Substitutions in a minibinder against a DUF4286 protein

The target was a DUF4286 domain-containing protein from Xanthomonadaceae.

Target sequence: MSVVYEVNLAVDREIAVEYRDWLIAHVQEMLTLPGFTGARLMETVPDQADAAETVFCTQYELVDQAALDEYLRVHSARMRADGLSRFGDRFRSSRRVLRDLDRY

Starting minibinder, the first template: MKLFKFLIAEVDGYFLQHVPAYKKDGKYYAALYVYDLKKGDIDERQYRVELSEEGVEYKVEDEEAKELFEKLVEANR

The two are predicted to dock like this:
Amino acid sequence: MSVVYEVNLAVDREIAVEYRDWLIAHVQEMLTLPGFTGARLMETVPDQADAAETVFCTQYELVDQAALDEYLRVHSARMRADGLSRFGDRFRSSRRVLRDLDRY
Amino acid sequence: MKLFKFLIAEVDGYFLQHVPAYKKDGKYYAALYVYDLKKGDIDERQYRVELSEEGVEYKVEDEEAKELFEKLVEANR
Repeated sequence: MSVVYEVNLAVDREIAVEYRDWLIAHVQEMLTLPGFTGARLMETVPDQADAAETVFCTQYELVDQAALDEYLRVHSARMRADGLSRFGDRFRSSRRVLRDLDRY
Repeated sequence: MKLFKFLIAEVDGYFLQHVPAYKKDGKYYAALYVYDLKKGDIDERQYRVELSEEGVEYKVEDEEAKELFEKLVEANR
């Protein structure tokens, strides 16, 4: 059963353009990893025009839970280190795992 | 032990990961990731770890995260 690995990224507004450019490339690199079958990159619609953060959302589709477990054990450290080394504390991340029940 | 390397452990139903990542203003920083293996739909939590210049001392402000970090370090001795 496929799973969706969702990453929410709250990014300081001042670096949002640079971050987005990096994130596009990062998503493409993630898609080269075993068991990754697709991705969707989105931006949360801001509640107000002067919001201090831009919030990006990436949803990665993986073939199954075992593929996600492998990603976490084998690959995630280096993939996470890349973003952290470039941007430091100017972004915050959160993650959840979703099971794909049906599509309409 | 010096903490400038990646650490990984499965302990007490958690997958724990230490990712040393960047230096800022003479201080070294890493991320601690905490993933609950018993949930099929869980948030993975991230905490900041401050490291000493030598990488042997650390600061983690959240007490629960600090306890998990210490288990991670011990599992990698």

All structures and binding effects described here were predicted by computation, and none was measured.

1. The substitution p.Asp43Pro replaced a binder loop residue that only grazed target Arg95 and Arg96. It greatly weakened predicted affinity, and the template was kept. No reliable binding pose emerged. Proline restricts the backbone and lacks an amide hydrogen, so it may have distorted the loop.

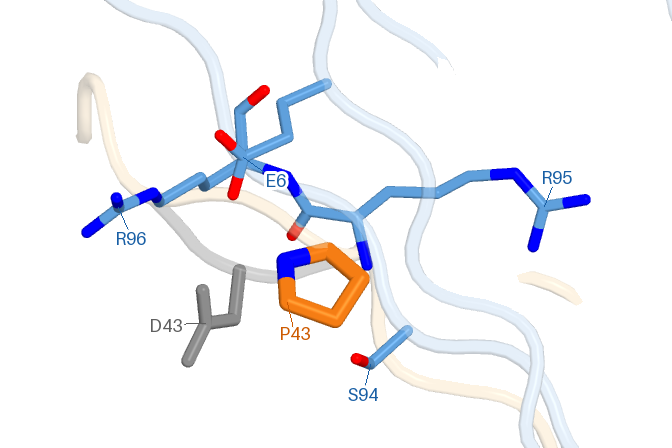
p.Asp43Pro overlaid on the template's pose near target Arg95 and Arg96, with the old side chain gray, the new one orange and target residues blue. In every panel, a dashed line is a polar contact in that particular model; some don't hold up in repeat predictions, and the text doesn't count them.

2. In the binder's second strand, p.Gln17Asp changed a residue that hydrogen-bonded to target Ser76 and Arg80 and rested against Ala77. Basically, it pushed predicted binding far downward. The binder could no longer be placed with confidence. Aspartate, shorter and unable to donate side-chain hydrogen bonds, probably could not reproduce glutamine's interactions.

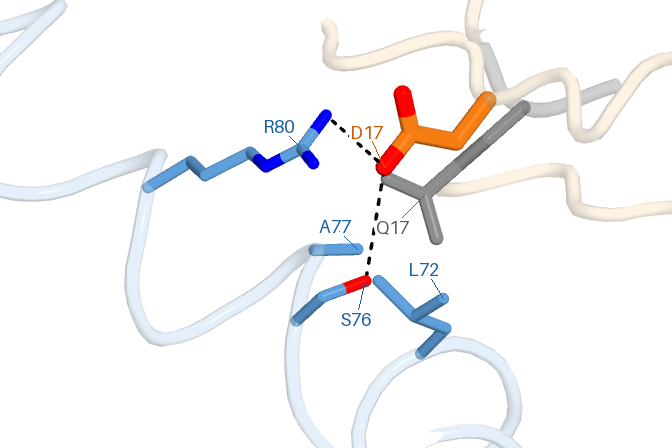
p.Gln17Asp with target Leu72, Ser76, Ala77 and Arg80.

3. With p.Phe6Ile, a branched aliphatic group replaced a loop phenylalanine that lay against target Ala77, Arg78 and Ala81. The predicted effect on binding, judged against the template, was a large improvement, and this design became the template. Ile6 retained only the Ala77 contact, and binder Arg48 lost its salt bridge to target Asp89. These losses did not explain the gain; perhaps a compact nonpolar group fitted the target helix more easily.

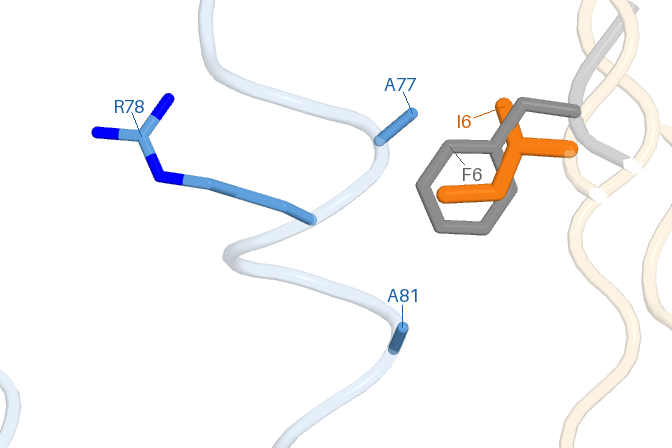
p.Phe6Ile beside target Ala77, Arg78 and Ala81.

4. The design carrying p.Tyr22Thr altered a second-strand residue that leaned on target loop residues Gly88 and Asp89. Much weaker binding was computed, so tyrosine stayed. Thr22 only brushed target Ser85, although binder Glu44 gained packing against target Arg95. Threonine was probably too short to cover the loop.

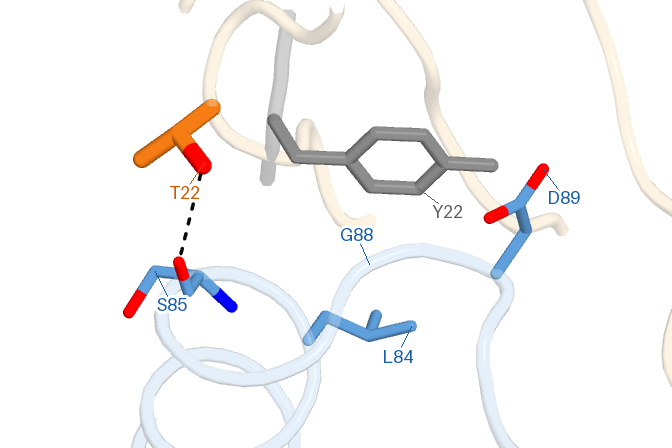
p.Tyr22Thr with target Leu84, Ser85, Gly88 and Asp89.

5. On the same strand, p.Phe15Tyr added a hydroxyl to a ring that contacted target Leu72 and Arg73. It appeared detrimental to predicted binding and was dropped. Tyr15 still touched Arg73, but exchanged packing against Leu72 for a hydrogen bond to its backbone. That bond may not have repaid the lost packing and the cost of stripping water from the hydroxyl.

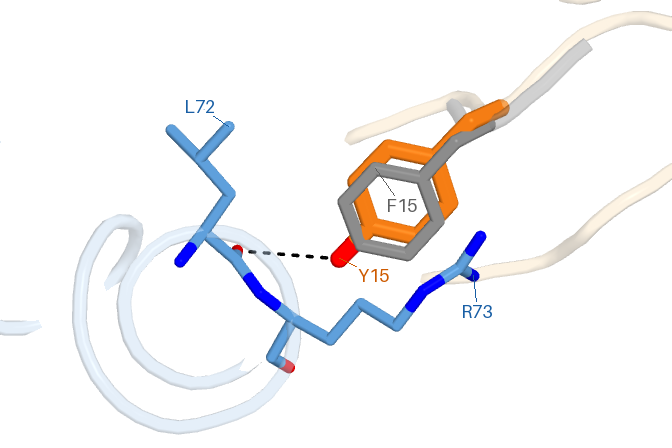
p.Phe15Tyr beside target Leu72 and Arg73.

6. In the first strand, p.Ile8Asp put a charge where isoleucine had lightly touched target Arg73 and Ala77. The binder ended up binding worse in the prediction, and isoleucine was retained. Asp8 made only glancing contact with Arg73 and formed no salt bridge. Aspartate's poor strand propensity may have contributed.

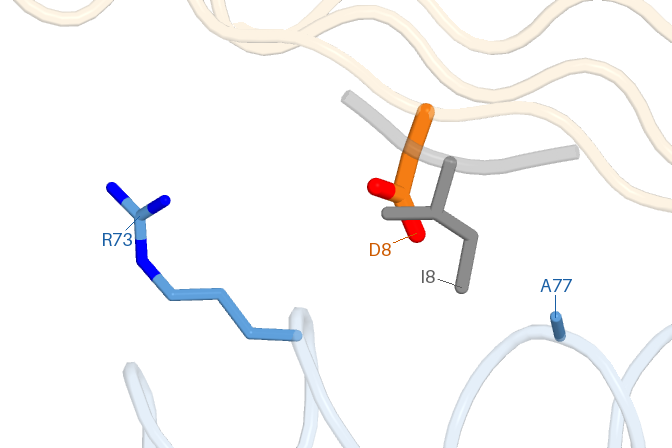
p.Ile8Asp near target Arg73 and Ala77.

7. The substitution p.Ile6Asn made the binder loop residue resting on target Ala77 polar. It weakened predicted affinity, so Ile6 remained. Asn6 still met Ala77, but the pose shifted. Binder Ile8, Glu44 and Arg48 gained contacts with target Arg73, Arg95 and Asp89, respectively, while binder Gln17 lost a hydrogen bond to the backbone of target Leu72. Nonpolar isoleucine probably seated the binder better.

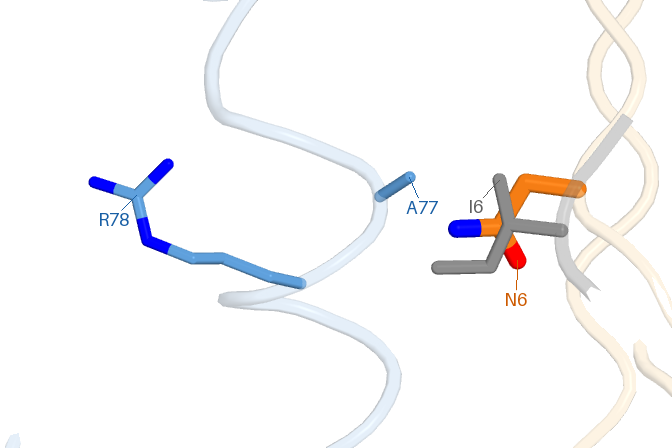
p.Ile6Asn with target Ala77 and Arg78.

8. In the fourth strand, p.Glu44Leu replaced a residue that formed salt bridges with target Arg80 and Arg95. This drove predicted binding sharply downward, and the template stood. Leu44 lay against Arg95 but made neither bridge. A purely nonpolar side chain was probably a poor partner for this polar, arginine-rich patch.

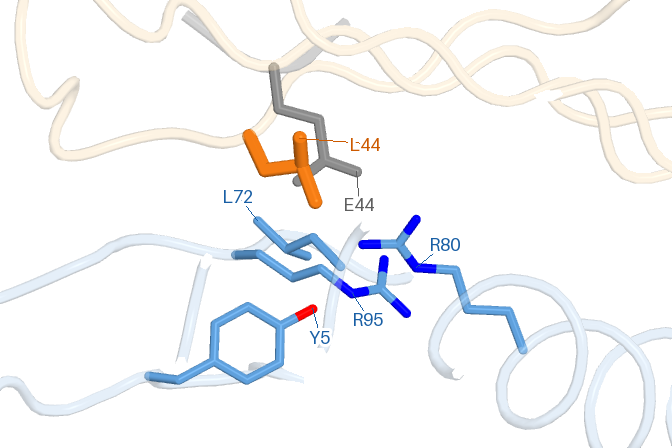
p.Glu44Leu among target Tyr5, Leu72, Arg80 and Arg95.

9. With p.Glu44Asn, a neutral amide replaced the same partner of target Arg80 and Arg95. Judged against the template, the predicted effect was about neutral, and glutamate was kept. Asn44 contacted target Ser94 and Arg95 and hydrogen-bonded to the Arg95 backbone. These interactions apparently offset the lost bridges, suggesting that polarity mattered more than charge.

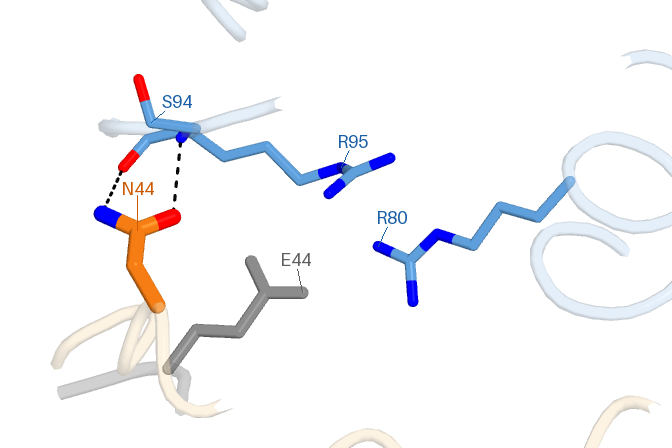
p.Glu44Asn with target Arg80, Ser94 and Arg95.

10. Next, p.Tyr22Ser exchanged the binder ring covering target Gly88 and Asp89 for a small polar side chain. Computed binding was far weaker, and the design was set aside. Ser22 had no persistent contact with the target. As with threonine, a hydroxyl apparently could not stand in for the ring's reach and surface.

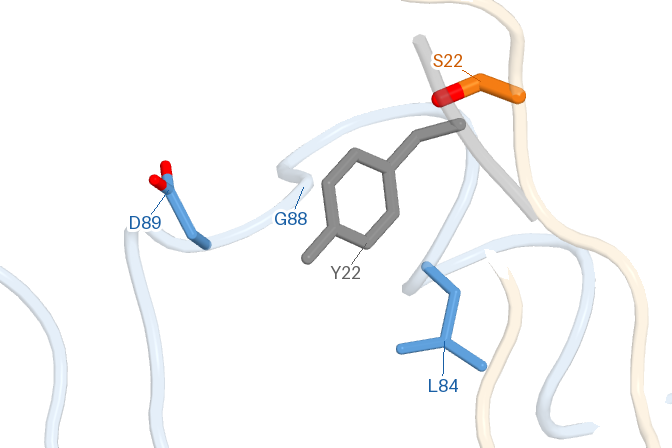
p.Tyr22Ser with target Leu84, Gly88 and Asp89.

11. The substitution p.Gln17Glu charged a residue that hydrogen-bonded to target Ser76, Arg80 and the Leu72 backbone, and touched Ala77. It appeared highly detrimental to modelled binding, so glutamine stayed. Glu17 kept the Ser76 and Ala77 contacts and formed a salt bridge with Arg80, but lost the backbone bond. Since the two side chains are similar in size, the site probably favored a neutral hydrogen-bond donor.

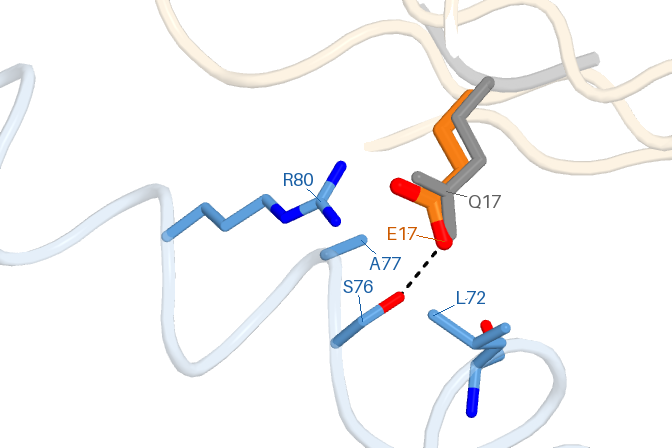
p.Gln17Glu among target Leu72, Ser76, Ala77 and Arg80.

12. In the third strand, p.Ala31Met lengthened a residue that scarcely reached target Leu84. The binder ended up with better predicted binding, and this design became the template. Met31 packed against Leu84, and binder Ile6 gained contact with target Arg78. The flexible nonpolar chain probably filled space that alanine had left open.

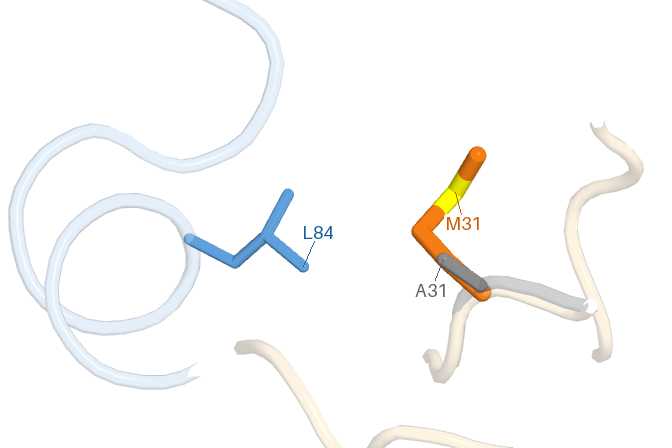
p.Ala31Met beside target Leu84.

13. The design with p.Asp43Gln changed a loop residue that, in this template, touched target Arg95 and formed a salt bridge with it. Predicted affinity stayed about as it was, and the substitution was not adopted. Gln43 made no lasting target contact, and binder Ile42 lost contact with target Tyr5. The bridge apparently contributed little.

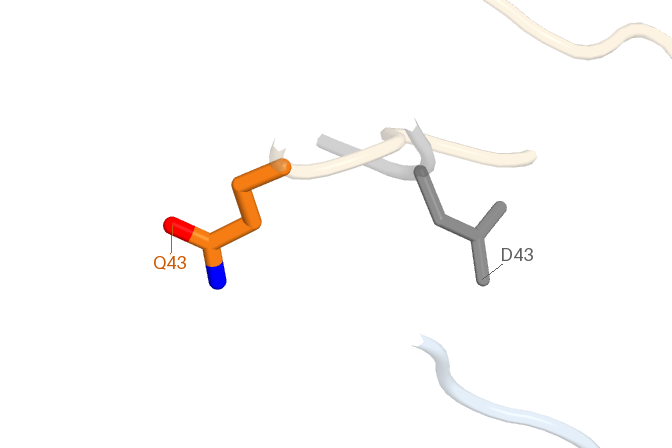
p.Asp43Gln, with the template overlaid on the new pose.

14. In the second strand, p.Val19Trp enlarged a residue nestled against target Ala77, Ala81 and Leu84. Basically, it sent predicted binding steeply downward, and valine was kept. No dependable pose was obtained. The indole was probably too bulky for the space between binder strand and target helix.

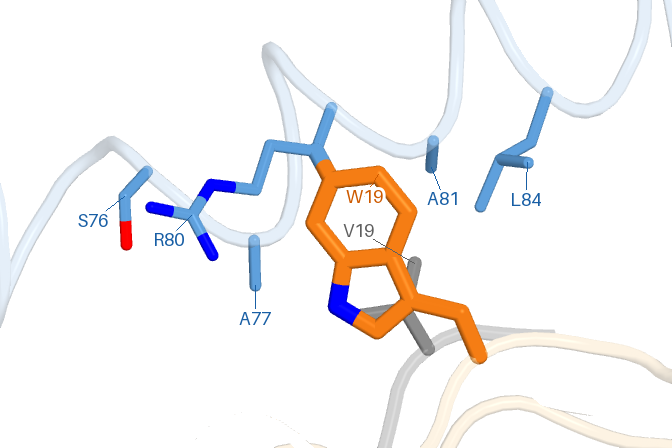
p.Val19Trp with target Ala77, Arg80, Ala81 and Leu84.

15. With p.Asp43Thr, a neutral, branched residue replaced the loop aspartate paired with target Arg95. The effect on computed binding was roughly neutral, leaving the template unchanged. Thr43 had no stable target contact, and binder Gln17 and Ile42 lost packing against target Ala77 and Tyr5, respectively. Backbone freedom probably mattered more here than any particular side-chain contact.

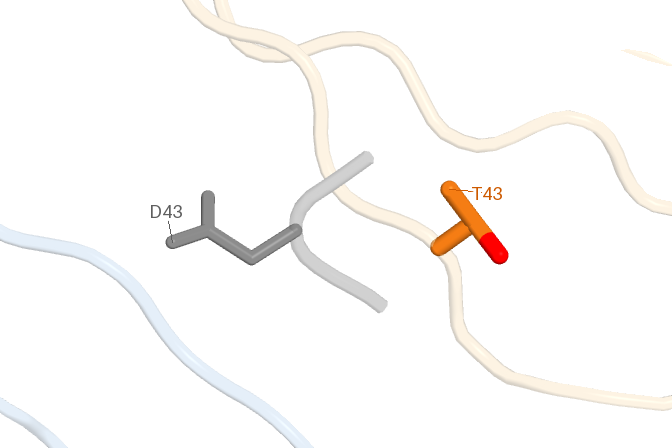
p.Asp43Thr, with the template superimposed on the new pose.

16. In the same loop, p.Ile42Asn replaced a nonpolar residue touching target Tyr5, Leu72, Arg95 and Val97. Tighter binding was computed, and the substitution was kept. Asn42 lay against target Arg96 and Val97 and hydrogen-bonded to the Val97 backbone. Binder Asp41 gained a hydrogen bond to target Gln65, though it also approached the like-charged target Asp69. The new bonds probably outweighed that repulsion and the lost packing.

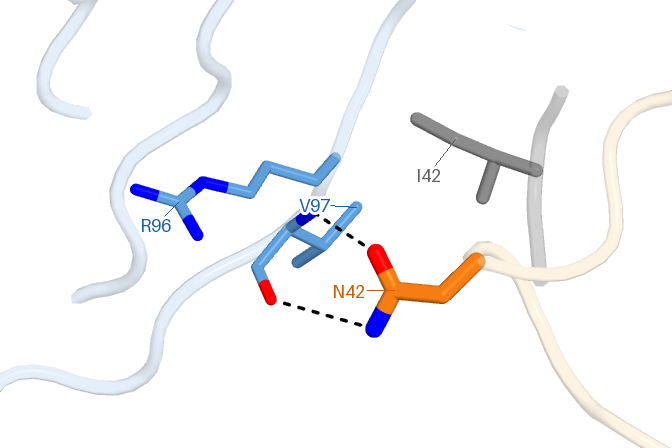
p.Ile42Asn near target Arg96 and Val97, with the previous template overlaid on the new pose.

The best design overall combined p.Phe6Ile, p.Ala31Met and p.Ile42Asn. It was predicted to bind far better than the starting minibinder, with a confidently modelled interface.

Final sequence: MKLFKILIAEVDGYFLQHVPAYKKDGKYYAMLYVYDLKKGDNDERQYRVELSEEGVEYKVEDEEAKELFEKLVEANR

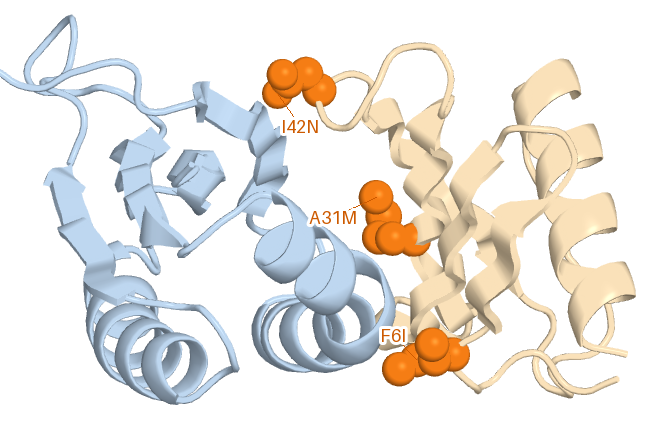
The final complex, with the target pale blue, the binder pale orange and the side chains that differ from the start as orange spheres.

Against the target's helical surface, the predictions favored nonpolar binder residues of suitable size: compact Ile6 and Val19 near target Ala77, longer Met31 at target Leu84, and Phe15 at target Leu72 and Arg73. Binder position 22 did best with tyrosine's ring reaching target Gly88 and Asp89.

For polar contacts, they favored neutral amides at binder positions 17 and 42, both hydrogen-bonding to the target backbone, and glutamate or asparagine at 44, beside target Arg95. Binder position 43 tolerated aspartate, glutamine or threonine. In the binder, the predictions argued against phenylalanine or asparagine at 6, aspartate at 8, tyrosine at 15, acids at 17, tryptophan at 19, small polar residues at 22, proline at 43 and leucine at 44.